# Fitting a nanobody to the loops of AcuA

A phenylalanine sits in a loop of the acetoin utilization protein AcuA from Eubacteriales, offering an aromatic surface just past an aspartate and a glycine. That loop forms one side of the site studied here, and a helix running into a proline forms the other. The binder is a nanobody, numbered sequentially along its chain rather than by an antibody scheme. All structures and binding outcomes here are computed, not measured.

The target, possibly one domain of the protein: MSTACCAVESLKTSLGEILIEGPLEAAKLEELSMNNKLTVFRPPAKQKEALAAIARLPEGMVYIARYGREIAGYVTFHYPDGFSRWSRHPAVLELGGIEISPDWRQRGIGVALLREAFSNPVMENHIIVTVEFCWHWDLKSSGLDLFMYQKMLARLFGSVGLSRRDTDDPDIVEHPANVLMVRVGANVSCEDNMKFDNMLFEDSGYKI

The starting nanobody: EVQLVESGGGLVQAGGSLRLSCVASGITISDRAMAWYRQPPGNERDWVATIYGSRTRYADSVKGRFTVSRDNAKNTLYLQMNSLEPEDTATYYCWDFRSEIWGQGTLVTVSS

Modelled complex:
Amino acid sequence: MSTACCAVESLKTSLGEILIEGPLEAAKLEELSMNNKLTVFRPPAKQKEALAAIARLPEGMVYIARYGREIAGYVTFHYPDGFSRWSRHPAVLELGGIEISPDWRQRGIGVALLREAFSNPVMENHIIVTVEFCWHWDLKSSGLDLFMYQKMLARLFGSVGLSRRDTDDPDIVEHPANVLMVRVGANVSCEDNMKFDNMLFEDSGYKI
Amino acid sequence: EVQLVESGGGLVQAGGSLRLSCVASGITISDRAMAWYRQPPGNERDWVATIYGSRTRYADSVKGRFTVSRDNAKNTLYLQMNSLEPEDTATYYCWDFRSEIWGQGTLVTVSS
């Protein structure tokens, strides 16, 4: 039987104590409530359903930040969708999304979530990718313009070793603010890393 | 049009085995996550197992007894159920994560 034991870390804030934990099973996520301002991707009830679905995927992982029984933020990992270029690589794992409620921002919770997730040794077996699309960014609540938000994300993800990589992926090149960020785990072979590098540009113009 | 058609259900004695099938049309099961769920009489649907590529994940209640698999050439999802218990009695459904389409279900009854 797999243990329900997950890594738990406490972060004290001026608003109270936040618990950082994961990866959570879907049943545990269903016991919790969602902060009503977690609206970046879906209405909160629908986003909780999406988190539970990710927790049911093979190698799916959900880490949360919670205040009491209320989810204040989360980060997700899953194998890329089959239509994604990145699903063609067996070592790739996608960081699907990270969201912190406006009620809780500017308190280091995003960094704490990422640090807890990346403390999991399984992350060293993967090339972690995140595809950040600017139409998902909460610019209004943050008070940041588009490129300042991108820089904030780059600093956030950089804190755990992700860095920007150029690509001709059609979804990324659709908008100049969109970005691919990548972290190659310590256990990923040179061969697998080279295979990933070769996937960055498919329209290079060289024909066989 | 997406269709999922489950079959292979029936009456089986406790300790027995069954293999369920889910034939898909209108989608290609090899490029997405697919799942089995079950709905016990008078209860809500419960997740059973997920497969995506060669990767699988199981609910704790079925680990070691059930195996999800697929045959990509036949576009068919399978659930091999061993060491069946009366608590496994349910209508079993396959589900496509991408389209969110359900099949019609196949009834499994496990008698004591």
């Amino acid at each position: 039987m797999s243990t329900a034991c997950c890594a738990v870390e406490s972060l004290k804030t001026s608003l109270g104590e936040i618990l950082i934990e994961g990866p959570l099973e879907a049943a545990k996520l269903e016991e919790l409530s969602m902060n009503n301002k977690l609206t970046v991707f879906r209405p909160p009830a629908k986003q909780k359903e999406a988190l539970a679905a990710i927790a049911r995927l093979p190698e799916g992982m959900v880490y949360i930040a919670r205040y009491g029984r209320e989810i204040a933020g989360y980060v997700t990992f899953h194998y890329p969708d089959g239509f994604s270029r990145w699903s063609r690589h067996p070592a790739v794992l996608e960081l699907g999304g990270i969201e912190i409620s406006p009620d809780w921002r500017q308190r280091g919770i995003g960094v704490a979530l990422l640090r807890e997730a990346f403390s999991n040794p399984v992350m060293e077996n993967h090339i972690i990718v995140t595809v950040e699309f600017c139409w998902h960014w909460d610019l209004k609540s943050s008070g940041l313009d588009l490129f300042m938000y991108q820089k904030m994300l780059a600093r956030l993800f950089g804190s755990v070793g992700l860095s920007r990589r150029d690509t001709d992926d059609p979804d990324i090149v659709e908008h100049p603010a969109n970005v691919l960020m990548v972290r190659v785990g310590a256990n990923v072979s040179c061969e697998d890393n080279m295979k990933f590098d070769n996937m960055l540009f498919e329209d290079s113009g060289y024909k066989i | 049009e997406v269709q999922l058609v489950e079959s292979g259900g029936g009456l089986v004695q406790a300790g027995g085995s069954l293999r369920l099938s889910c034939v898909a049309s209108g989608i290609t099961i090899s490029d997405r996550a697919m799942a089995w769920y079950r709905q016990p009489p008078g209860n809500e649907r419960d997740w059973v197992a997920t497969i995506y590529g060669s990767r699988t994940r199981y609910a704790d209640s079925v680990k070691g007894r059930f195996t999800v698999s697929r045959d990509n050439a036949k576009n068919t999802l399978y659930l091999q159920m061993n060491s069946l218990e009366p608590e496994d009695t349910a209508t079993y459904y396959c589900w496509d994560f991408r389209s969110e389409i359900w099949g019609q279900g196949t009834l499994v009854t496990v008698s004591s």

In the starting model, the binder's CDR2 lies across the target's Pro58 and Tyr79, and its framework Trp47 rests against the target's Arg56. From CDR3, Phe97 meets the target's Ala53 and Leu57, while Arg98 reaches Asp81 and Phe83, the loop's aspartate and phenylalanine.

## p.Tyr52Ser/p.Gly53Lys/p.Ser99Arg

With two mutations in CDR2 and one in CDR3, predicted affinity is higher than for the starting design. Tyr52 lay against the target's Pro58 and Tyr79 and hydrogen-bonded to the backbone of Pro80 and Gly82. The smaller Ser52 keeps Pro58 and bonds to Glu59 instead.

Neither Gly53 nor Ser99 had a steady partner. Lys53 now lies along the target's Tyr79 and bonds to the backbone of Ser87, while Arg99 only grazes Phe83. The pose shifts, and the binder's Glu100 gains a salt bridge with the target's Arg42. No single mutation can take the credit here, and all three carry forward.

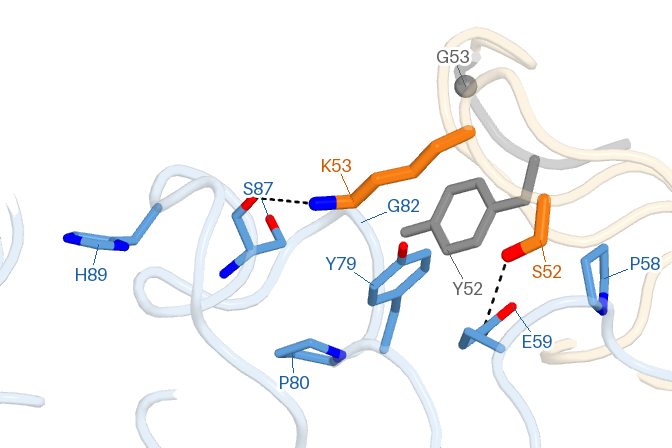
p.Tyr52Ser and p.Gly53Lys near the target's Pro58, Glu59, Tyr79 and Ser87, with old side chains in gray, new ones in orange and target residues in blue. Dashes in these pictures mark polar contacts in a single prediction; some don't hold up in repeat predictions, and the text doesn't count them.

## p.Arg32Leu

This CDR1 mutation is predicted to boost binding greatly. Arg32 only brushed the target's Asp81 and Phe83, whereas Leu32 settles against Gly82 and Phe83, and the binder's Ile27 joins it on the ring. A compact hydrophobic side chain probably suits this nonpolar patch better than a long, charged one.

CDR3 also rearranges: Arg98 gives up its salt bridge with the target's Asp81, and in the new model Arg99 makes that bridge. This candidate becomes the best design so far.

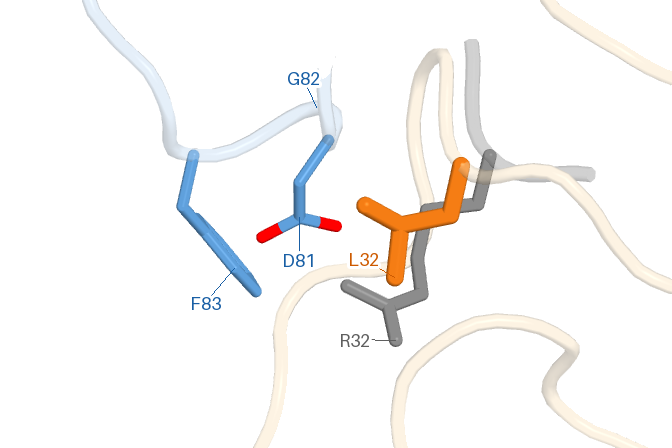
p.Arg32Leu beside the target's Asp81, Gly82 and Phe83.

## p.Arg99Ser

Restoring serine at this CDR3 position makes predicted binding much weaker. Arg99 both paired with the target's Asp81 and leaned on Phe83, while Ser99 has no lasting contact. Arg98 moves over to cover both, but loses the target's His78 and Glu94. Arginine's reach and charge appear to matter at position 99, so it stays.

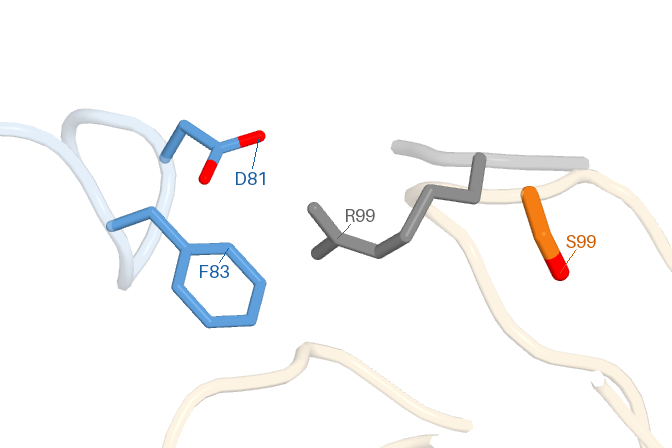
p.Arg99Ser with the target's Asp81 and Phe83.

## p.Arg55Asn

Predicted affinity is about the same with asparagine at this CDR2 position. Arg55 spread over the target's Pro58, Glu59 and Tyr79, hydrogen-bonding to the proline's backbone and to the tyrosine. Asn55 retains only the packing against Pro58, which suggests that the other contacts add little overall. With nothing gained, the design keeps Arg55.

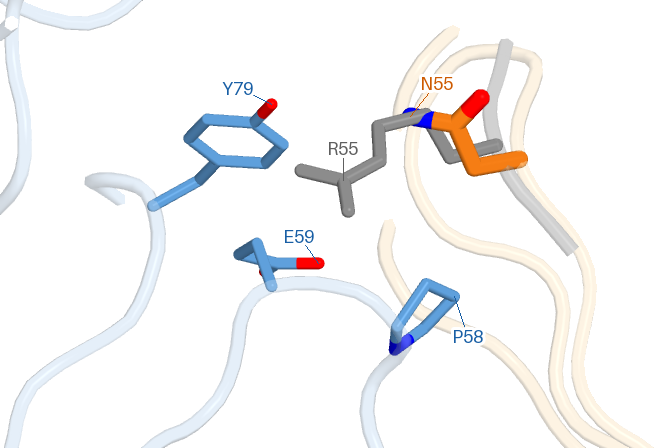
p.Arg55Asn near the target's Pro58, Glu59 and Tyr79.

## p.Ser52Asn/p.Phe97Leu/p.Arg98Tyr

This candidate, changed in CDR2 and CDR3, underperforms badly in silico. It yields no reliable pose, so only the old contacts can be read. Ser52 bonded to the target's Glu59, Phe97 covered the hydrophobic Ala53, Ile54 and Leu57, and Arg98 engaged His78, Asp81 and Glu94. Disturbing any of these could be responsible, and none of the mutations is kept.

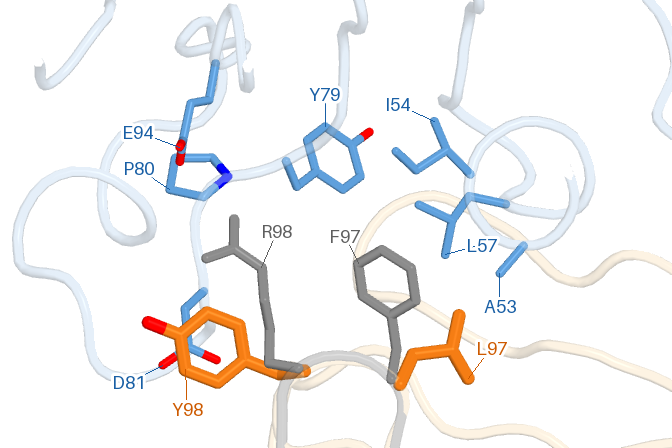
p.Phe97Leu and p.Arg98Tyr laid onto the earlier design's pose, near the target's Ala53, Ile54, Leu57, Asp81 and Glu94.

## p.Leu32Phe

An aromatic ring at this CDR1 position is predicted to diminish binding sharply. Phe32 touches the target's Gly82 and Phe83 just as leucine did, so its own contacts do not explain the drop. Nearby, however, the binder's Ile27 loses Phe83 and Arg98 loses the target's His78. The larger ring may unsettle its neighbors, and Leu32 remains.

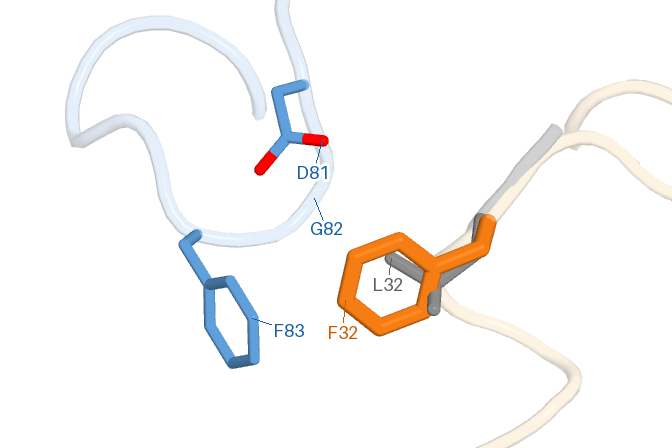
p.Leu32Phe against the target's Asp81, Gly82 and Phe83.

## p.Arg98Gln

Glutamine at this CDR3 position leaves predicted binding essentially unchanged. Gln98 still rests against the target's Asp81, but lacks arginine's hydrogen bond to His78 and salt bridge with Glu94. A positive charge therefore seems optional here, though the best design so far retains Arg98.

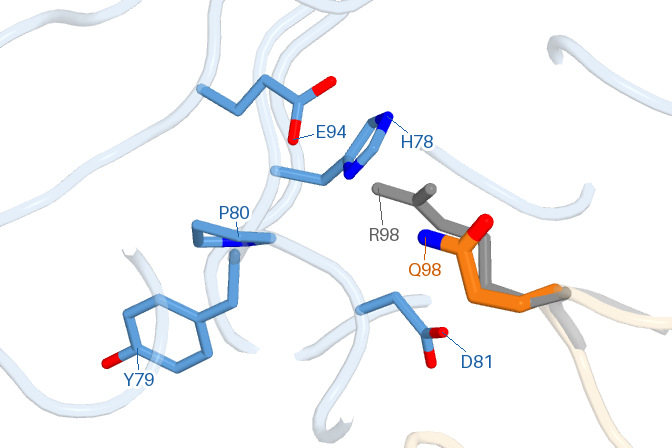
p.Arg98Gln among the target's His78, Asp81 and Glu94.

## p.Arg98Ile

With isoleucine at the same position, predicted affinity is far lower. The model finds no convincing placement for the binder. Since glutamine also gives up the bonds to the target's His78 and Glu94, their loss is an unlikely explanation. More plausibly, a branched hydrophobic side chain fits poorly in polar surroundings that accept a flexible, polar one. The mutation is dropped.

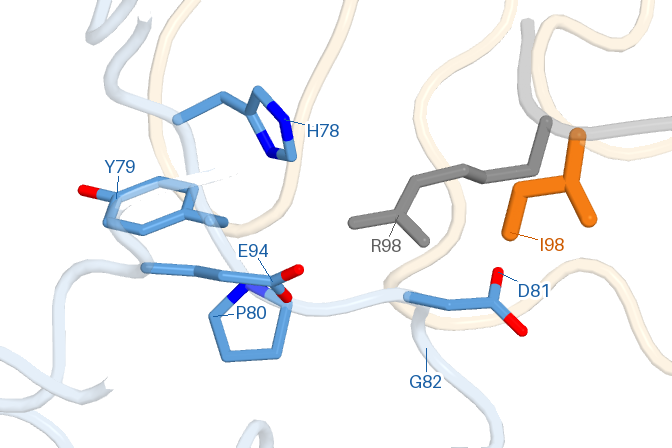
p.Arg98Ile laid onto the earlier design's pose, near the target's His78, Asp81 and Glu94.

## p.Thr28Tyr/p.Asp31Glu/p.Ala33Trp

Together, these CDR1 mutations make predicted binding far weaker. Thr28, Asp31 and Ala33 only skimmed the target, at Phe83, Gly82 and Leu57 respectively. Every replacement is larger, so crowding is possible, but without a dependable pose the cause cannot be traced. The original residues stay.

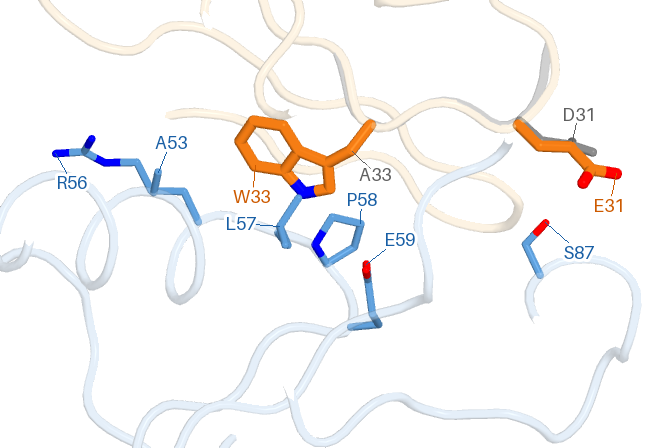
p.Asp31Glu and p.Ala33Trp laid onto the earlier design's pose, with the target's Ala53, Arg56, Leu57, Pro58 and Ser87.

## p.Arg99Trp

The candidate with tryptophan at this CDR3 position underperforms in silico. Trp99 keeps contact with the target's Phe83 but cannot form a salt bridge with Asp81, which passes to Arg98. The loss is milder than with serine, perhaps because tryptophan preserves part of arginine's role. Arg99 is retained.

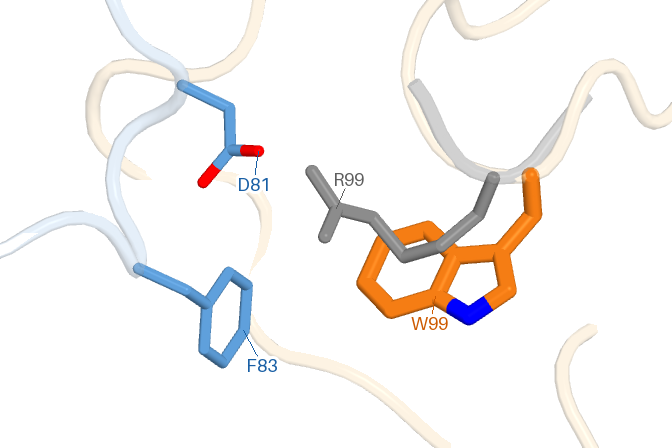
p.Arg99Trp next to the target's Asp81 and Phe83.

## p.Ser52Ile

Predicted affinity is much lower after this CDR2 mutation, and no trustworthy pose emerges. Ser52 sat against the target's Pro58 and hydrogen-bonded to Glu59. Isoleucine has no hydroxyl to offer and branches close to the backbone, so it may fit badly beside that carboxylate. Size alone is a doubtful explanation, since the starting design held tyrosine here, albeit in a different pose. Serine stays.

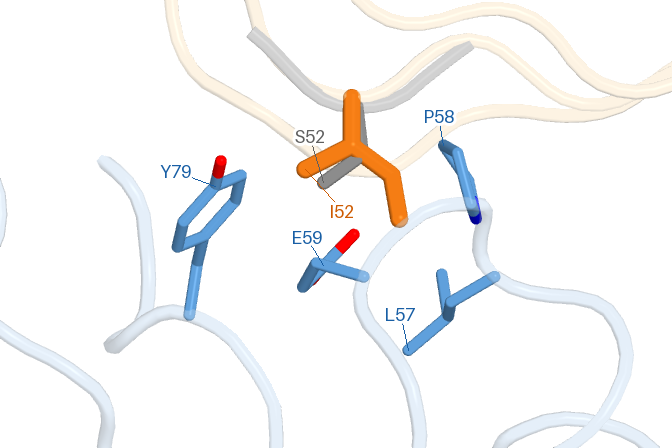
p.Ser52Ile laid onto the earlier design's pose, near the target's Leu57, Pro58, Glu59 and Tyr79.

## p.Leu32Ser/p.Arg55Gln/p.Arg99Ile

One mutation in each CDR adds up to far weaker predicted binding. Gln55 still touches the target's Pro58 and bonds to Tyr79. Ser32 and Ile99, however, make no steady contact where their predecessors held Asp81, Gly82 and Phe83. Releasing that loop is a likely cause, although this candidate cannot separate the three effects. It is set aside.

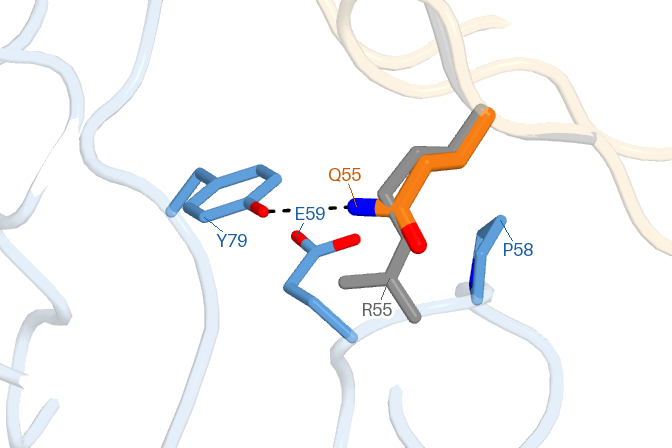
p.Arg55Gln near the target's Pro58, Glu59 and Tyr79.

## p.Arg57Trp

Tryptophan at this CDR2 position is predicted to diminish binding severely. Arg57 formed a salt bridge with the target's Glu25, bonded to the backbone of Ala55, and lay against Arg56 and Pro58. With Trp57, the binder has no well-defined pose. A bulky, rigid ring may be hard to accommodate against this helix end, and the mutation is not adopted.

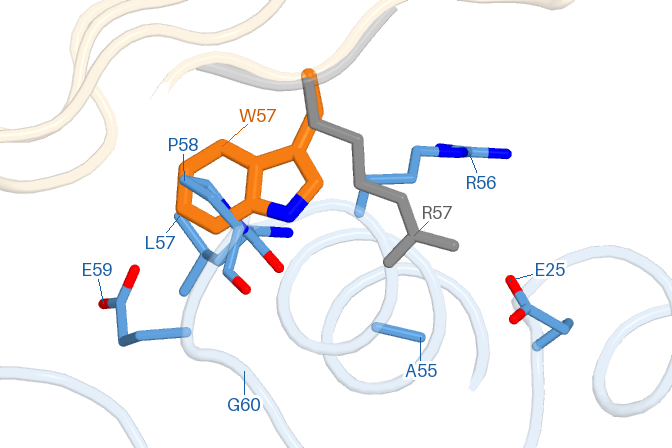
p.Arg57Trp laid onto the earlier design's pose, with the target's Glu25, Ala55, Arg56 and Pro58.

## p.Arg99His

This CDR3 candidate underperforms by a wide margin in silico. His99 holds neither the target's Asp81 nor Phe83, and Arg98 again turns to Asp81 at the expense of His78 and Glu94. Histidine is shorter than arginine and mostly uncharged at neutral pH, which probably makes it a poor substitute. Arginine keeps its place.

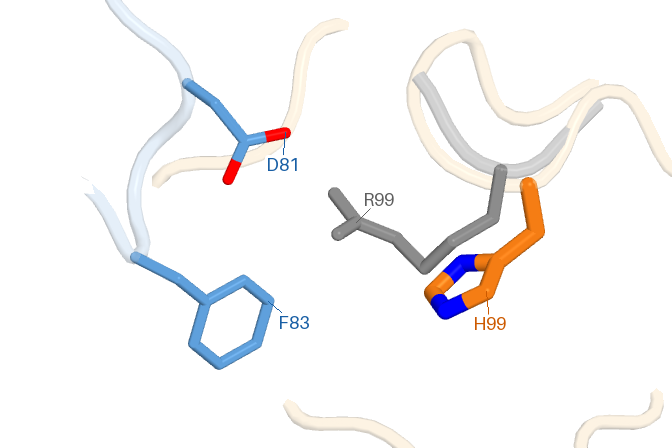
p.Arg99His with the target's Asp81 and Phe83.

## p.Arg57Asn

Predicted binding is stronger with asparagine at this CDR2 position. Asn57 gives up the salt bridge with the target's Glu25 and the bond to Ala55's backbone, but stays against Pro58 and hydrogen-bonds to the backbone of Arg56. The contacts alone do not account for the gain. A small, neutral amide may suit the helix end while removing a positive charge from beside the target's Arg56. The mutation is kept.

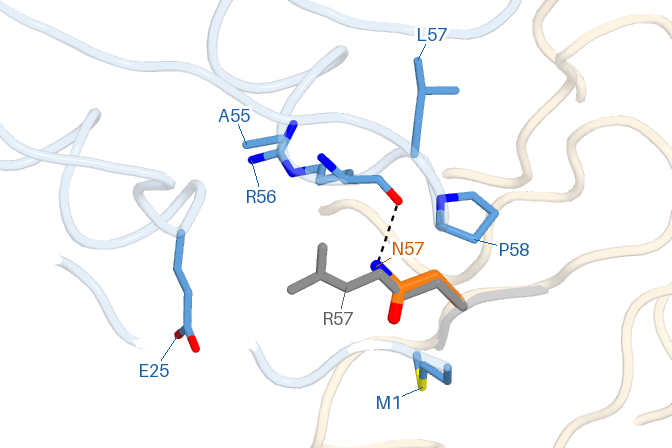
p.Arg57Asn among the target's Glu25, Ala55, Arg56 and Pro58.

## The resulting design

The best design overall carries p.Arg32Leu/p.Tyr52Ser/p.Gly53Lys/p.Arg57Asn/p.Ser99Arg. Its predicted affinity is far higher than the starting nanobody's, and its interface is modelled with confidence.

Its sequence: EVQLVESGGGLVQAGGSLRLSCVASGITISDLAMAWYRQPPGNERDWVATISKSRTNYADSVKGRFTVSRDNAKNTLYLQMNSLEPEDTATYYCWDFRREIWGQGTLVTVSS

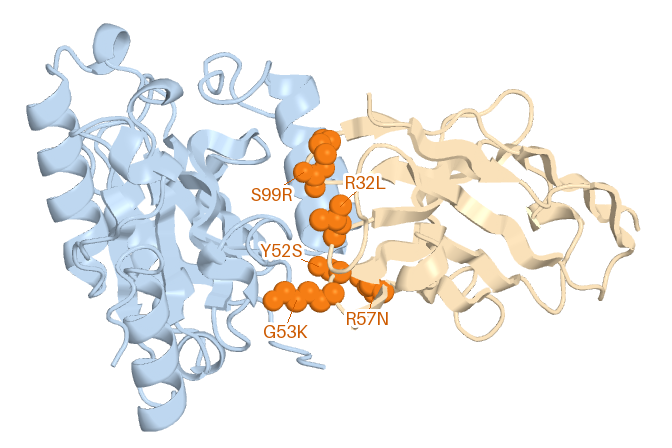
The whole final complex, with the target in pale blue, the binder in pale orange and the side chains that differ from the start as orange spheres.

## What AcuA wants from a binder

On the target's loop from Asp81 to Phe83, the predictions favor a medium-sized aliphatic side chain at binder position 32, where leucine beats both arginine and phenylalanine. They also favor arginine at 99, which serves the aspartate and the aromatic ring at once. Serine, histidine and tryptophan all fall short there.

Around the target's Arg56, Pro58 and Glu59, they favor small polar residues, with serine at binder position 52 and asparagine at 57. Isoleucine at 52 and tryptophan at 57 are best avoided. The binder's Phe97 covers the target's hydrophobic Ala53, Ile54 and Leu57, and its Lys53 reaches Tyr79 and Ser87, though neither was tested alone.

Binder positions 55 and 98 are more forgiving, accepting asparagine and glutamine respectively, but the predictions disfavor isoleucine at 98. They also weigh against enlarging 28, 31 and 33 together.